Substitutions in a nanobody designed against a DUF1877 family protein from Actinomycetes

Target sequence: MGVLFDYFAAASDEEAASVIDRVGGPGSPETMVAPPEGRQRGIFGRKRRAPEPAVSAAPDLVVYDTLSVKGIDPVVQLGTLEELLTGRPYDDVVDDPRSGHHLAMRDGGERLVFTLTDPLTAALAEASDETLERVAGPWSETEEFWNAADPSDLAEFLKELAGLAQRAQAGDQKLYCWVSV

Starting nanobody (numbered sequentially, not by an antibody scheme): EVQLVESGGGLVRAGGSLRLSCAASLRPGFSRNYAMGWFRQDPGKEREFVAAISWIQGFTSYPDSVKGRFTISKDNARNAVYLQMNNLKPEDTAVYYCAVGRIMIRLPSFYKYWGQGTQVTVSS

This is the structural model for those sequences.
Amino acid sequence: MGVLFDYFAAASDEEAASVIDRVGGPGSPETMVAPPEGRQRGIFGRKRRAPEPAVSAAPDLVVYDTLSVKGIDPVVQLGTLEELLTGRPYDDVVDDPRSGHHLAMRDGGERLVFTLTDPLTAALAEASDETLERVAGPWSETEEFWNAADPSDLAEFLKELAGLAQRAQAGDQKLYCWVSV
Amino acid sequence: EVQLVESGGGLVRAGGSLRLSCAASLRPGFSRNYAMGWFRQDPGKEREFVAAISWIQGFTSYPDSVKGRFTISKDNARNAVYLQMNNLKPEDTAVYYCAVGRIMIRLPSFYKYWGQGTQVTVSS
Repeated sequence: MGVLFDYFAAASDEEAASVIDRVGGPGSPETMVAPPEGRQRGIFGRKRRAPEPAVSAAPDLVVYDTLSVKGIDPVVQLGTLEELLTGRPYDDVVDDPRSGHHLAMRDGGERLVFTLTDPLTAALAEASDETLERVAGPWSETEEFWNAADPSDLAEFLKELAGLAQRAQAGDQKLYCWVSV
Repeated sequence: EVQLVESGGGLVRAGGSLRLSCAASLRPGFSRNYAMGWFRQDPGKEREFVAAISWIQGFTSYPDSVKGRFTISKDNARNAVYLQMNNLKPEDTAVYYCAVGRIMIRLPSFYKYWGQGTQVTVSS
């Protein structure tokens, strides 16, 4: 069973980190983690500095622009993608402090939020469909895919990820990745 | 080319302690954004997650079966990780493998490089 990775756009690292507590990830309208003590009191008596758990008003929650994919991780697979799209050697790509950076973690590593780099986001936003199709072949052949990746499926993912990058740049946002194991 | 060498296994009585070591020989330019972990395996079973640490930030992860008894730590200068195992139980008997992987996730499929393993035997 493959792991789902949710790539999403957010306005800041602080906002993206808060996604760690979302039920079902950044594209879900539901959130709120049960209190650590196993009891919930704040919803009725209000002094709560507690999050507003919407019993019926889920529309108040931000639903992030999100792309879900199976088995494409934001550290090594996106690092090799960045090399292919930018021409920068992999070693230089991963020296970027945002490359695969663990922005947030919960439950001993069962939920994580990662940053993506600004150069990768820019390269994705500027790439033509023809460029993404051309990159998908070599990318599918990197060791991390174990020859199991279909270049056509990767090209479609890349086009969707490029669209997300374009929308993020238009909104002065950055890209992130949420994963729950 | 990445090579991992485990050491520190052996025979110990229940309630005792062992410290496993794993030294990594990483190729030049290997990502600083890697994770190292420990897995263990009984014959005929899949590898079971024991502990992991993210290399840069030092975040750690453990399953409930070892939490509070086992501690993973790292030595950045030596590219090494350690597993301190306290209050050992017969159920901890297994071959312990060191692994290096892409991200700190509990699944073996995210760890590409593996050591040869070191036997840990806990007698009653």

All structures and binding effects described here are predicted by computation, and none has been measured.

Step 1. Thr60Ile and Leu107Ser together weaken predicted binding relative to the starting design, which serves as the baseline. In that design, Thr60 of CDR2 only grazes the target's Met105 and Gly108, while Leu107 of CDR3 rests against the target's Val181. The variant cannot be placed reliably on the target, so its contacts are unknown. A small, polar serine would cover a valine poorly, but the bulkier isoleucine at 60 could also be responsible. Neither substitution is kept.

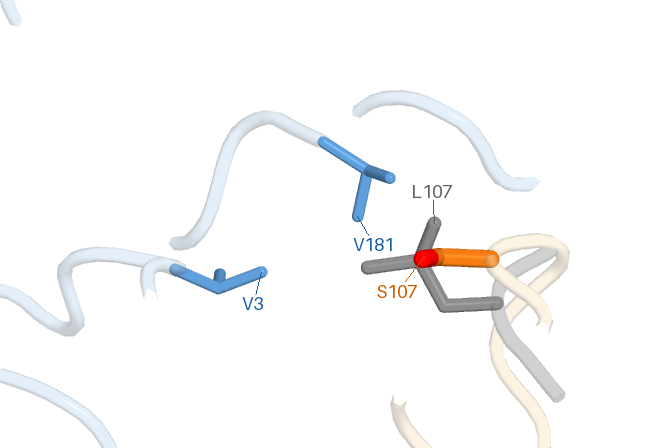
Leu107Ser beside target Val3 and Val181, with the old side chain in gray, the new one in orange and target residues in blue. In every panel, a dashed line is a polar contact in that particular model; the text follows the consensus of the predictions, so the two can differ.

Step 2. The pair Arg32Tyr and Arg102Lys is predicted to be harmful and is discarded. Arg32 in CDR1 forms a salt bridge with the target's Asp95. Arg102 in CDR3 forms one with the target's Asp73 and also lies against its Val76 and Glu144. Tyrosine removes the charge at 32, whereas lysine keeps the charge at 102 but lacks arginine's broad, flat end. Either change might loosen the interface, and with no dependable model of the complex their effects cannot be separated.

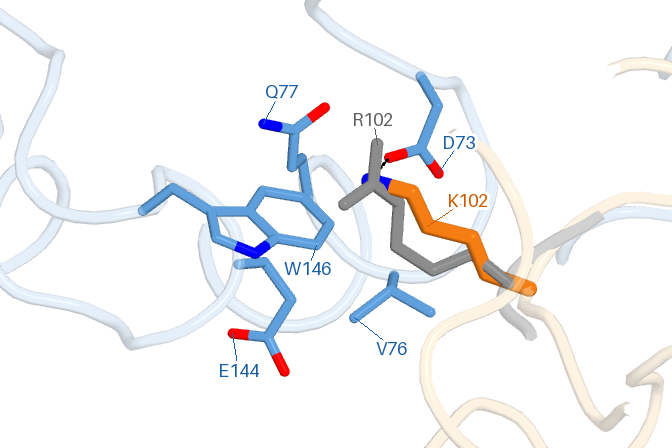
Arg102Lys with target Asp73, Val76, Gln77, Glu144 and Trp146.

Step 3. With Pro28Arg and Gly29Lys, both in CDR1, predicted binding is weaker. Pro28 has no consistent contact with the target, and Gly29 just brushes Asp91 in a target helix. Positive charges might seem suited to this acidic neighborhood, yet the variant finds no well-defined binding position. Proline restricts the backbone and glycine permits unusual turns, so replacing both may disturb the shape of the loop. The baseline is unchanged.

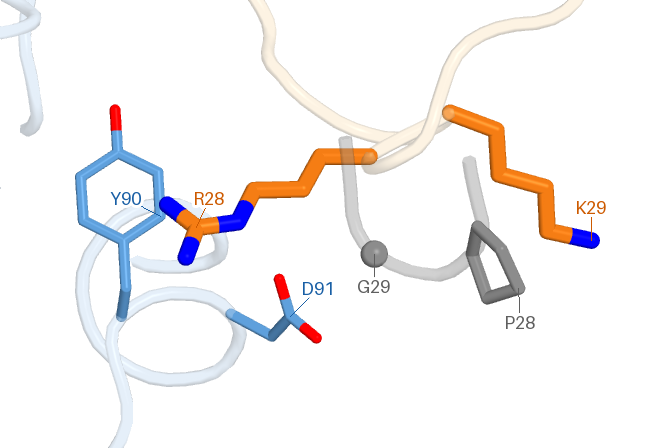
Pro28Arg and Gly29Lys near target Tyr90 and Asp91, with the variant laid onto the earlier design's pose.

Step 4. Phe30Ile is predicted to be harmful and is not retained. Phe30 in CDR1 makes no lasting contact with the target, and the variant's placement is uncertain, so contacts do not explain the result. One possibility is that isoleucine, which branches next to the backbone, fits this part of the loop poorly.

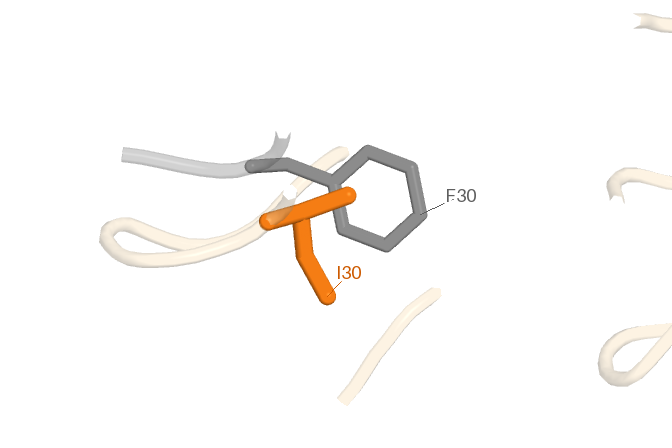
Phe30Ile, with the variant laid onto the earlier design's pose and no target residue close enough to be drawn.

Step 5. Combining Ser54Arg with Phe59Met in CDR2 gives weaker predicted binding. In the baseline, Ser54 lightly touches the target's His102, and the ring of Phe59 lies against the target's His102 and Met105. The variant has no trustworthy bound arrangement. Flexible methionine may cover this surface less well than a flat ring, or the long arginine may crowd the histidine. Both substitutions are dropped.

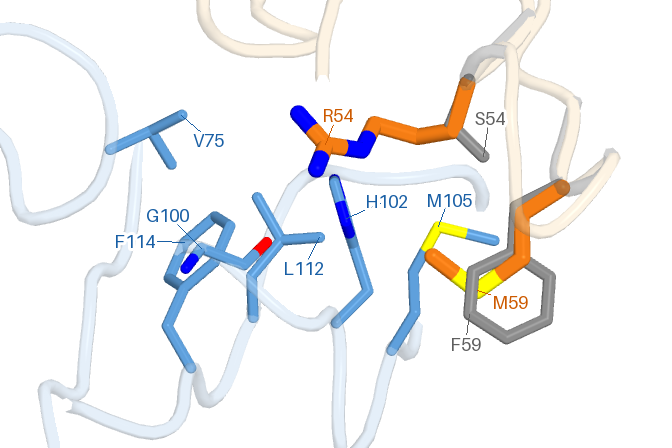
Phe59Met and Ser54Arg near target His102, Met105, Leu112 and Phe114, with the variant laid onto the earlier design's pose.

Step 6. Predicted binding is much weaker with Asn33Gln, which is rejected. Asn33 in CDR1 hydrogen-bonds to the backbone of Ser99 in a target loop. Glutamine offers the same amide on a side chain one carbon longer, and the variant no longer settles into a clear position on the target. The likely reason is geometric: a backbone partner has little freedom to adjust, so the amide needs the appropriate reach.

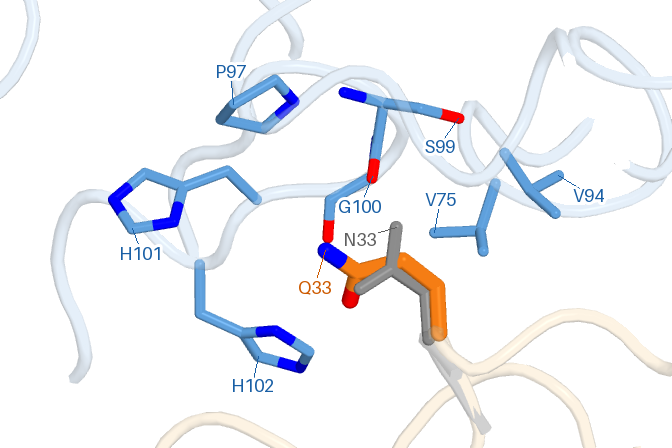
Asn33Gln beside target Pro97, Ser99, Gly100, His101 and His102, with the variant laid onto the earlier design's pose.

Step 7. Gln57Glu is predicted to be very harmful. Gln57 in CDR2 lies against the target's His102 and hydrogen-bonds to its backbone. Glutamate has almost the same shape, but its carboxylate cannot donate a hydrogen bond and brings negative charge to an already acidic target. Either property could account for the loss, although the modelled complex is too uncertain to show which. The baseline keeps Gln57.

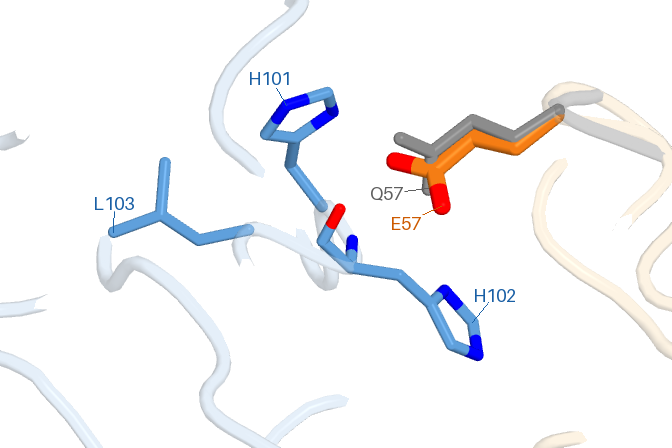
Gln57Glu next to target His101, His102 and Leu103, with the variant laid onto the earlier design's pose.

Step 8. Gln57Leu makes predicted binding weaker and is set aside. Leucine could in principle still lean on the target's His102, but its side chain cannot hydrogen-bond, and no reliable placement emerges. Taken with step 7, this suggests that the neutral amide is useful at 57 and that an added negative charge costs more than a nonpolar replacement.

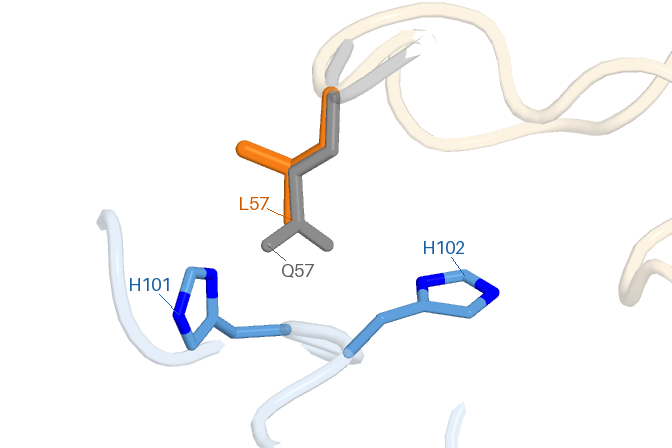
Gln57Leu next to target His101 and His102, with the variant laid onto the earlier design's pose.

Step 9. When Gln57Leu is paired with Phe110Met, predicted binding falls far below that of the baseline. Besides giving up the amide at 57, this variant removes the CDR3 ring that sits against the target's Val3 and Phe5. Its own contacts cannot be assigned. The loss is larger than with Gln57Leu alone, which suggests that methionine is a poor stand-in for an aromatic ring at 110. The pair is not carried forward.

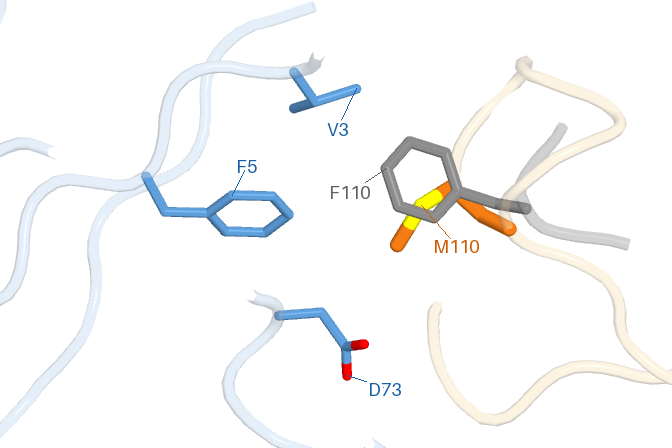
Phe110Met with target Val3, Phe5 and Asp73.

Step 10. Phe59Trp with Arg102Tyr makes predicted binding much stronger, and the variant becomes the baseline. Trp59 keeps the contacts of phenylalanine with the target's His102 and Met105 and extends over the intervening strand residues, Leu103 and Ala104. Tyr102 gives up the salt bridge to the target's Asp73 and the contacts with Val76 and Glu144, lying against target Val75 and Val94 instead. The nanobody also shifts on the target. The backbone of its Ser31 now hydrogen-bonds to target Asp95, its Asn33 hydrogen-bonds to target His101, and its Ile105 reaches target Val179. Broad rings covering largely nonpolar surface plausibly outweigh the lost salt bridge, but neither substitution can be credited alone.

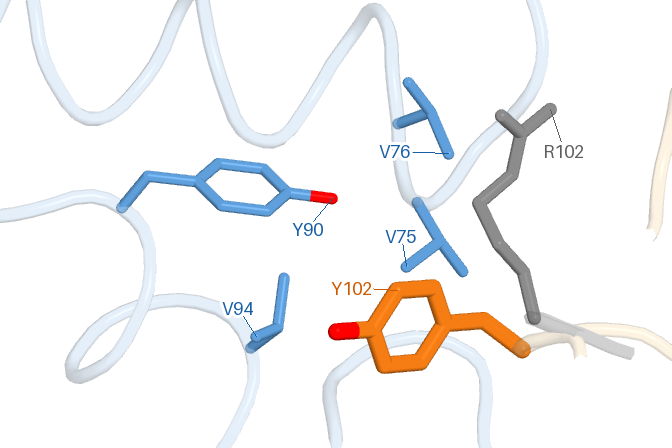
Arg102Tyr among target Val75, Val76, Tyr90 and Val94, with the old binder laid onto the new pose.

Step 11. Asn33Gln and Ile105Val together are predicted to be very harmful, and both are discarded. In the new baseline, Asn33 hydrogen-bonds to the target's Pro97 and Ser99 backbones and to His101. Gln33 retains the Pro97 bond and still touches His101, but loses the other hydrogen bonds. In CDR3, Ile105 contacts the target's Phe5, Val179 and Val181, of which the shorter valine reaches only Val181. The nanobody moves, its Tyr102 trades target Val94 for Val76, and its Ser31 loses the bond to target Asp95, while its Leu107 meets target Val181. The result agrees with step 6 on glutamine, although the smaller side chain at 105 may contribute.

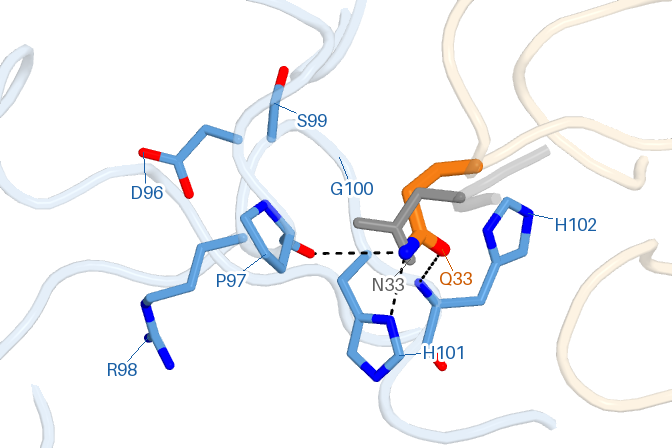
Asn33Gln against the target loop from Asp96 to His102.

Step 12. Introducing Ile56Leu and the reversion Trp59Phe leaves predicted binding much weaker. Ile56 in CDR2 sits firmly against the target's His101, which leucine only skims. Phe59 touches the same target stretch as tryptophan, His102 to Met105, but has a smaller ring with which to cover it. New contacts from the nanobody's Ser54 and Gln57 to the target's histidines, including a hydrogen bond from Gln57 to His101, do not compensate. A looser fit at either substituted position could be the cause, and the baseline retains Ile56 and Trp59.

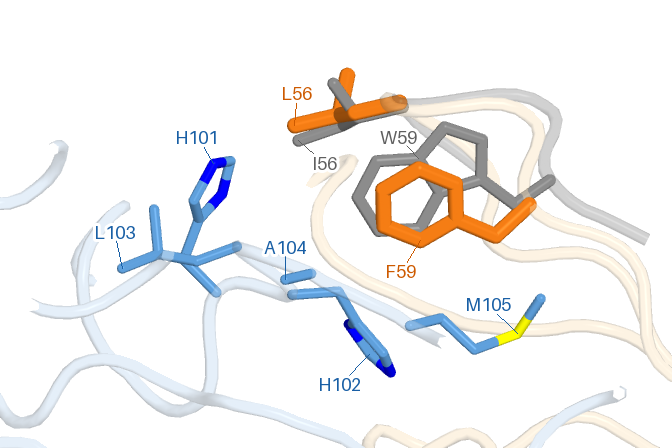
Trp59Phe and Ile56Leu along target His101, His102, Leu103, Ala104 and Met105.

Step 13. Phe110Tyr is predicted to be harmless, with binding essentially unchanged. Tyrosine preserves the contacts with the target's Val3 and Phe5, though not the one that phenylalanine makes with Asp73 in this baseline. Considered alongside step 9, the aromatic ring appears to be the useful feature, and the hydroxyl adds no evident benefit. Phe110 stays.

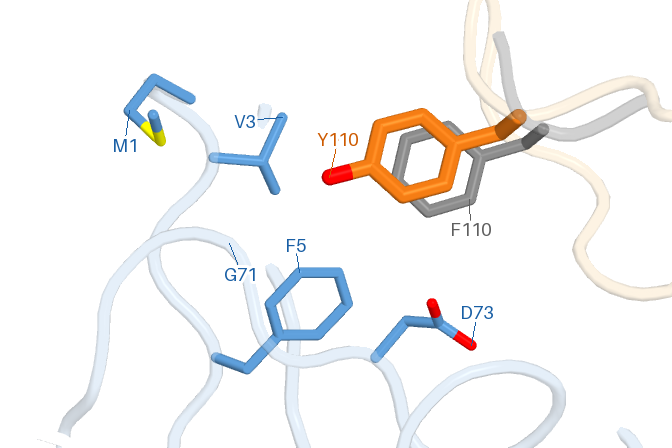
Phe110Tyr with target Met1, Val3, Phe5, Gly71 and Asp73.

Step 14. Thr60Ala strengthens predicted binding and enters the baseline. Threonine and alanine alike make only marginal contact with the target's Met105, so direct contacts do not explain the gain. The differences appear in CDR3, where the nanobody's Met104 gains contact with target His102 and Leu112, and its Ile103 loses contact with target Val75. A smaller side chain beside Trp59 may let the binding loops settle differently. That reading is compatible with step 1, although isoleucine at 60 is not tested alone there.

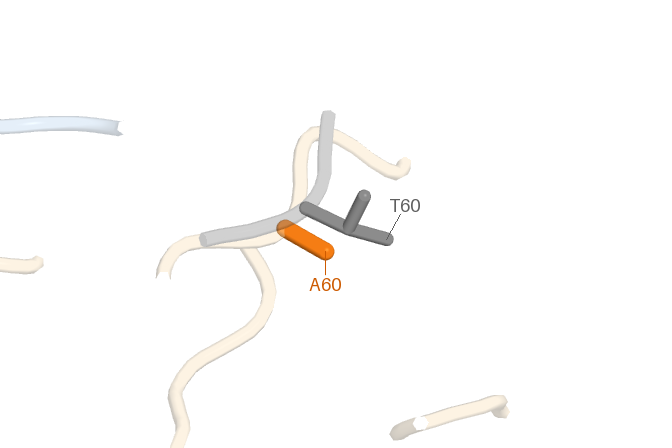
Thr60Ala, with no target residue close enough to be drawn.

Step 15. Predicted binding weakens with Arg106Thr. Arg106 in CDR3 lies along the target's Glu110, forms a salt bridge with it and hydrogen-bonds to the backbone of target Gly108. Threonine, short and uncharged, makes only glancing contact with the target's Gly108 and Val181. Other nanobody contacts rearrange, and the losses include Met104 with target Leu112 and Ile105 with target Phe5. Arginine's reach and charge probably anchor this part of the loop, and it remains in the baseline.

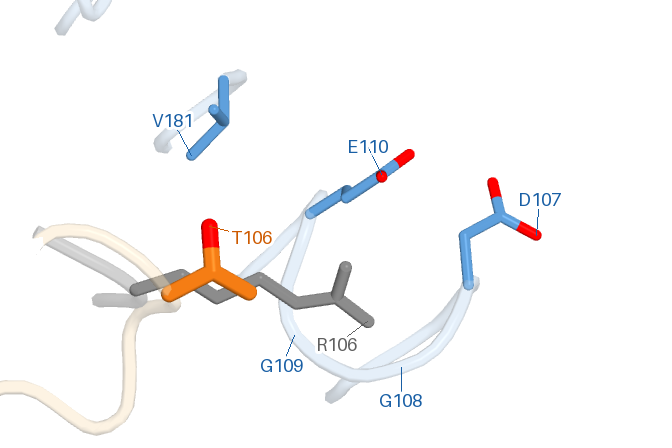
Arg106Thr beside target Asp107, Gly108, Gly109, Glu110 and Val181.

Step 16. Ile103Leu is predicted to be helpful and is adopted. Ile103 in CDR3 contacts the target's Pro74, His102 and Phe114. Leucine keeps Pro74 and Phe114, leaves His102, and adds Asp73 and Val75. Elsewhere, the nanobody's Ser31 gains contact with target Asp95, while its Ile105 loses target Val181. The two side chains are equal in size and similarly hydrophobic, so the gain probably reflects shape, with leucine's more distant branch fitting better against the target's Asp73 to Val75 loop.

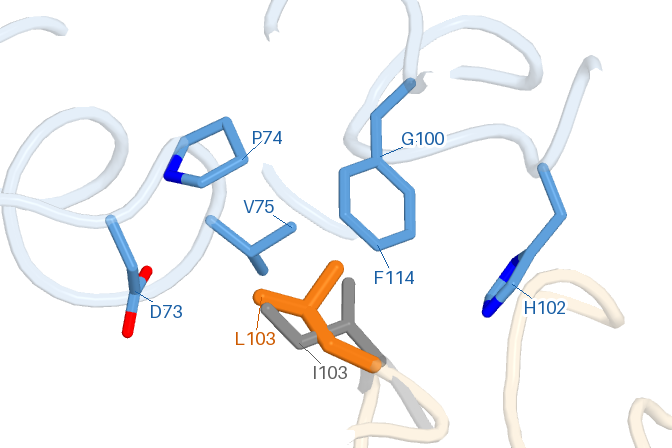
Ile103Leu with target Asp73, Pro74, Val75, Gly100, His102 and Phe114.

Step 17. Phe30Leu leaves predicted binding about the same and is not adopted. Both side chains merely graze the target's Asp95. The nanobody's Asn33 and Gln57 gain contacts with target Gly100 and His102, respectively, while its Arg27 salt bridge and Ser31 contact with target Asp95 are lost, and these changes may offset each other. Position 30 therefore seems not to require a ring. The contrast with isoleucine in step 4 could reflect either the branching or the different baseline.

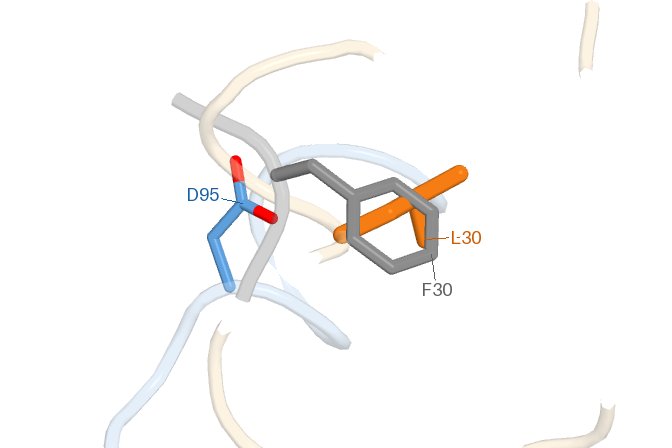
Phe30Leu near target Asp95.

The best design overall is that of step 16, which carries Phe59Trp, Thr60Ala, Arg102Tyr and Ile103Leu. Its predicted binding is much stronger than that of the starting design, and its interface is modelled with confidence.

Final nanobody sequence: EVQLVESGGGLVRAGGSLRLSCAASLRPGFSRNYAMGWFRQDPGKEREFVAAISWIQGWASYPDSVKGRFTISKDNARNAVYLQMNNLKPEDTAVYYCAVGYLMIRLPSFYKYWGQGTQVTVSS

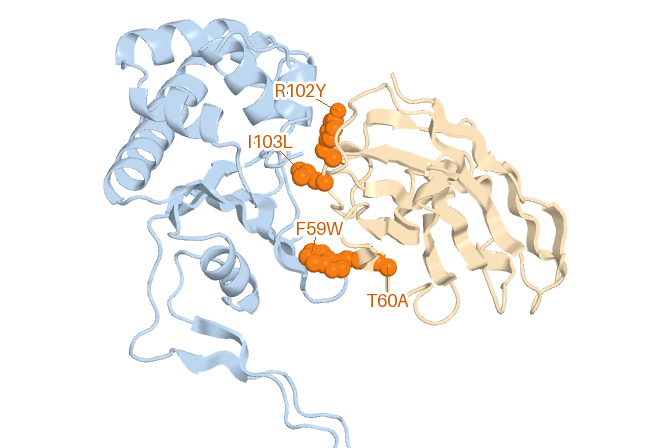
The whole final complex, with the target in pale blue, the binder in pale orange and the side chains that differ from the start as orange spheres.

Against this target, the predictions favor a binder that covers nonpolar patches with well-fitted hydrophobic side chains. Trp59 spans the target's His102 to Met105 and Tyr102 meets its Val75 and Val94, a pair of rings supported jointly rather than individually. Leucine is preferred to isoleucine at binder position 103, against target Pro74, Val75 and Phe114, and either phenylalanine or tyrosine suits binder position 110, against target Val3 and Phe5. The binder's Met104, Ile105 and Leu107 extend this cover to target Leu112, Phe5 and Val181, although none is varied alone. Small alanine is favored at binder position 60.

The favored polar contacts depend on length and charge. Asn33 and Gln57 present neutral amides to the target's Pro97 to His102 loop, and Arg106 pairs with the target's Glu110. In the final model, the binder's Arg27 also forms salt bridges with target Asp91 and Asp95, though it is never substituted. The predictions argue against lengthening the amide at 33, placing an acid or leucine at 57, removing the ring at 110 and exchanging Arg106 for a short neutral residue. They also disfavor isoleucine at 30 and the joint replacement of Pro28 and Gly29 with basic residues, even though those binder positions have little direct contact with the target.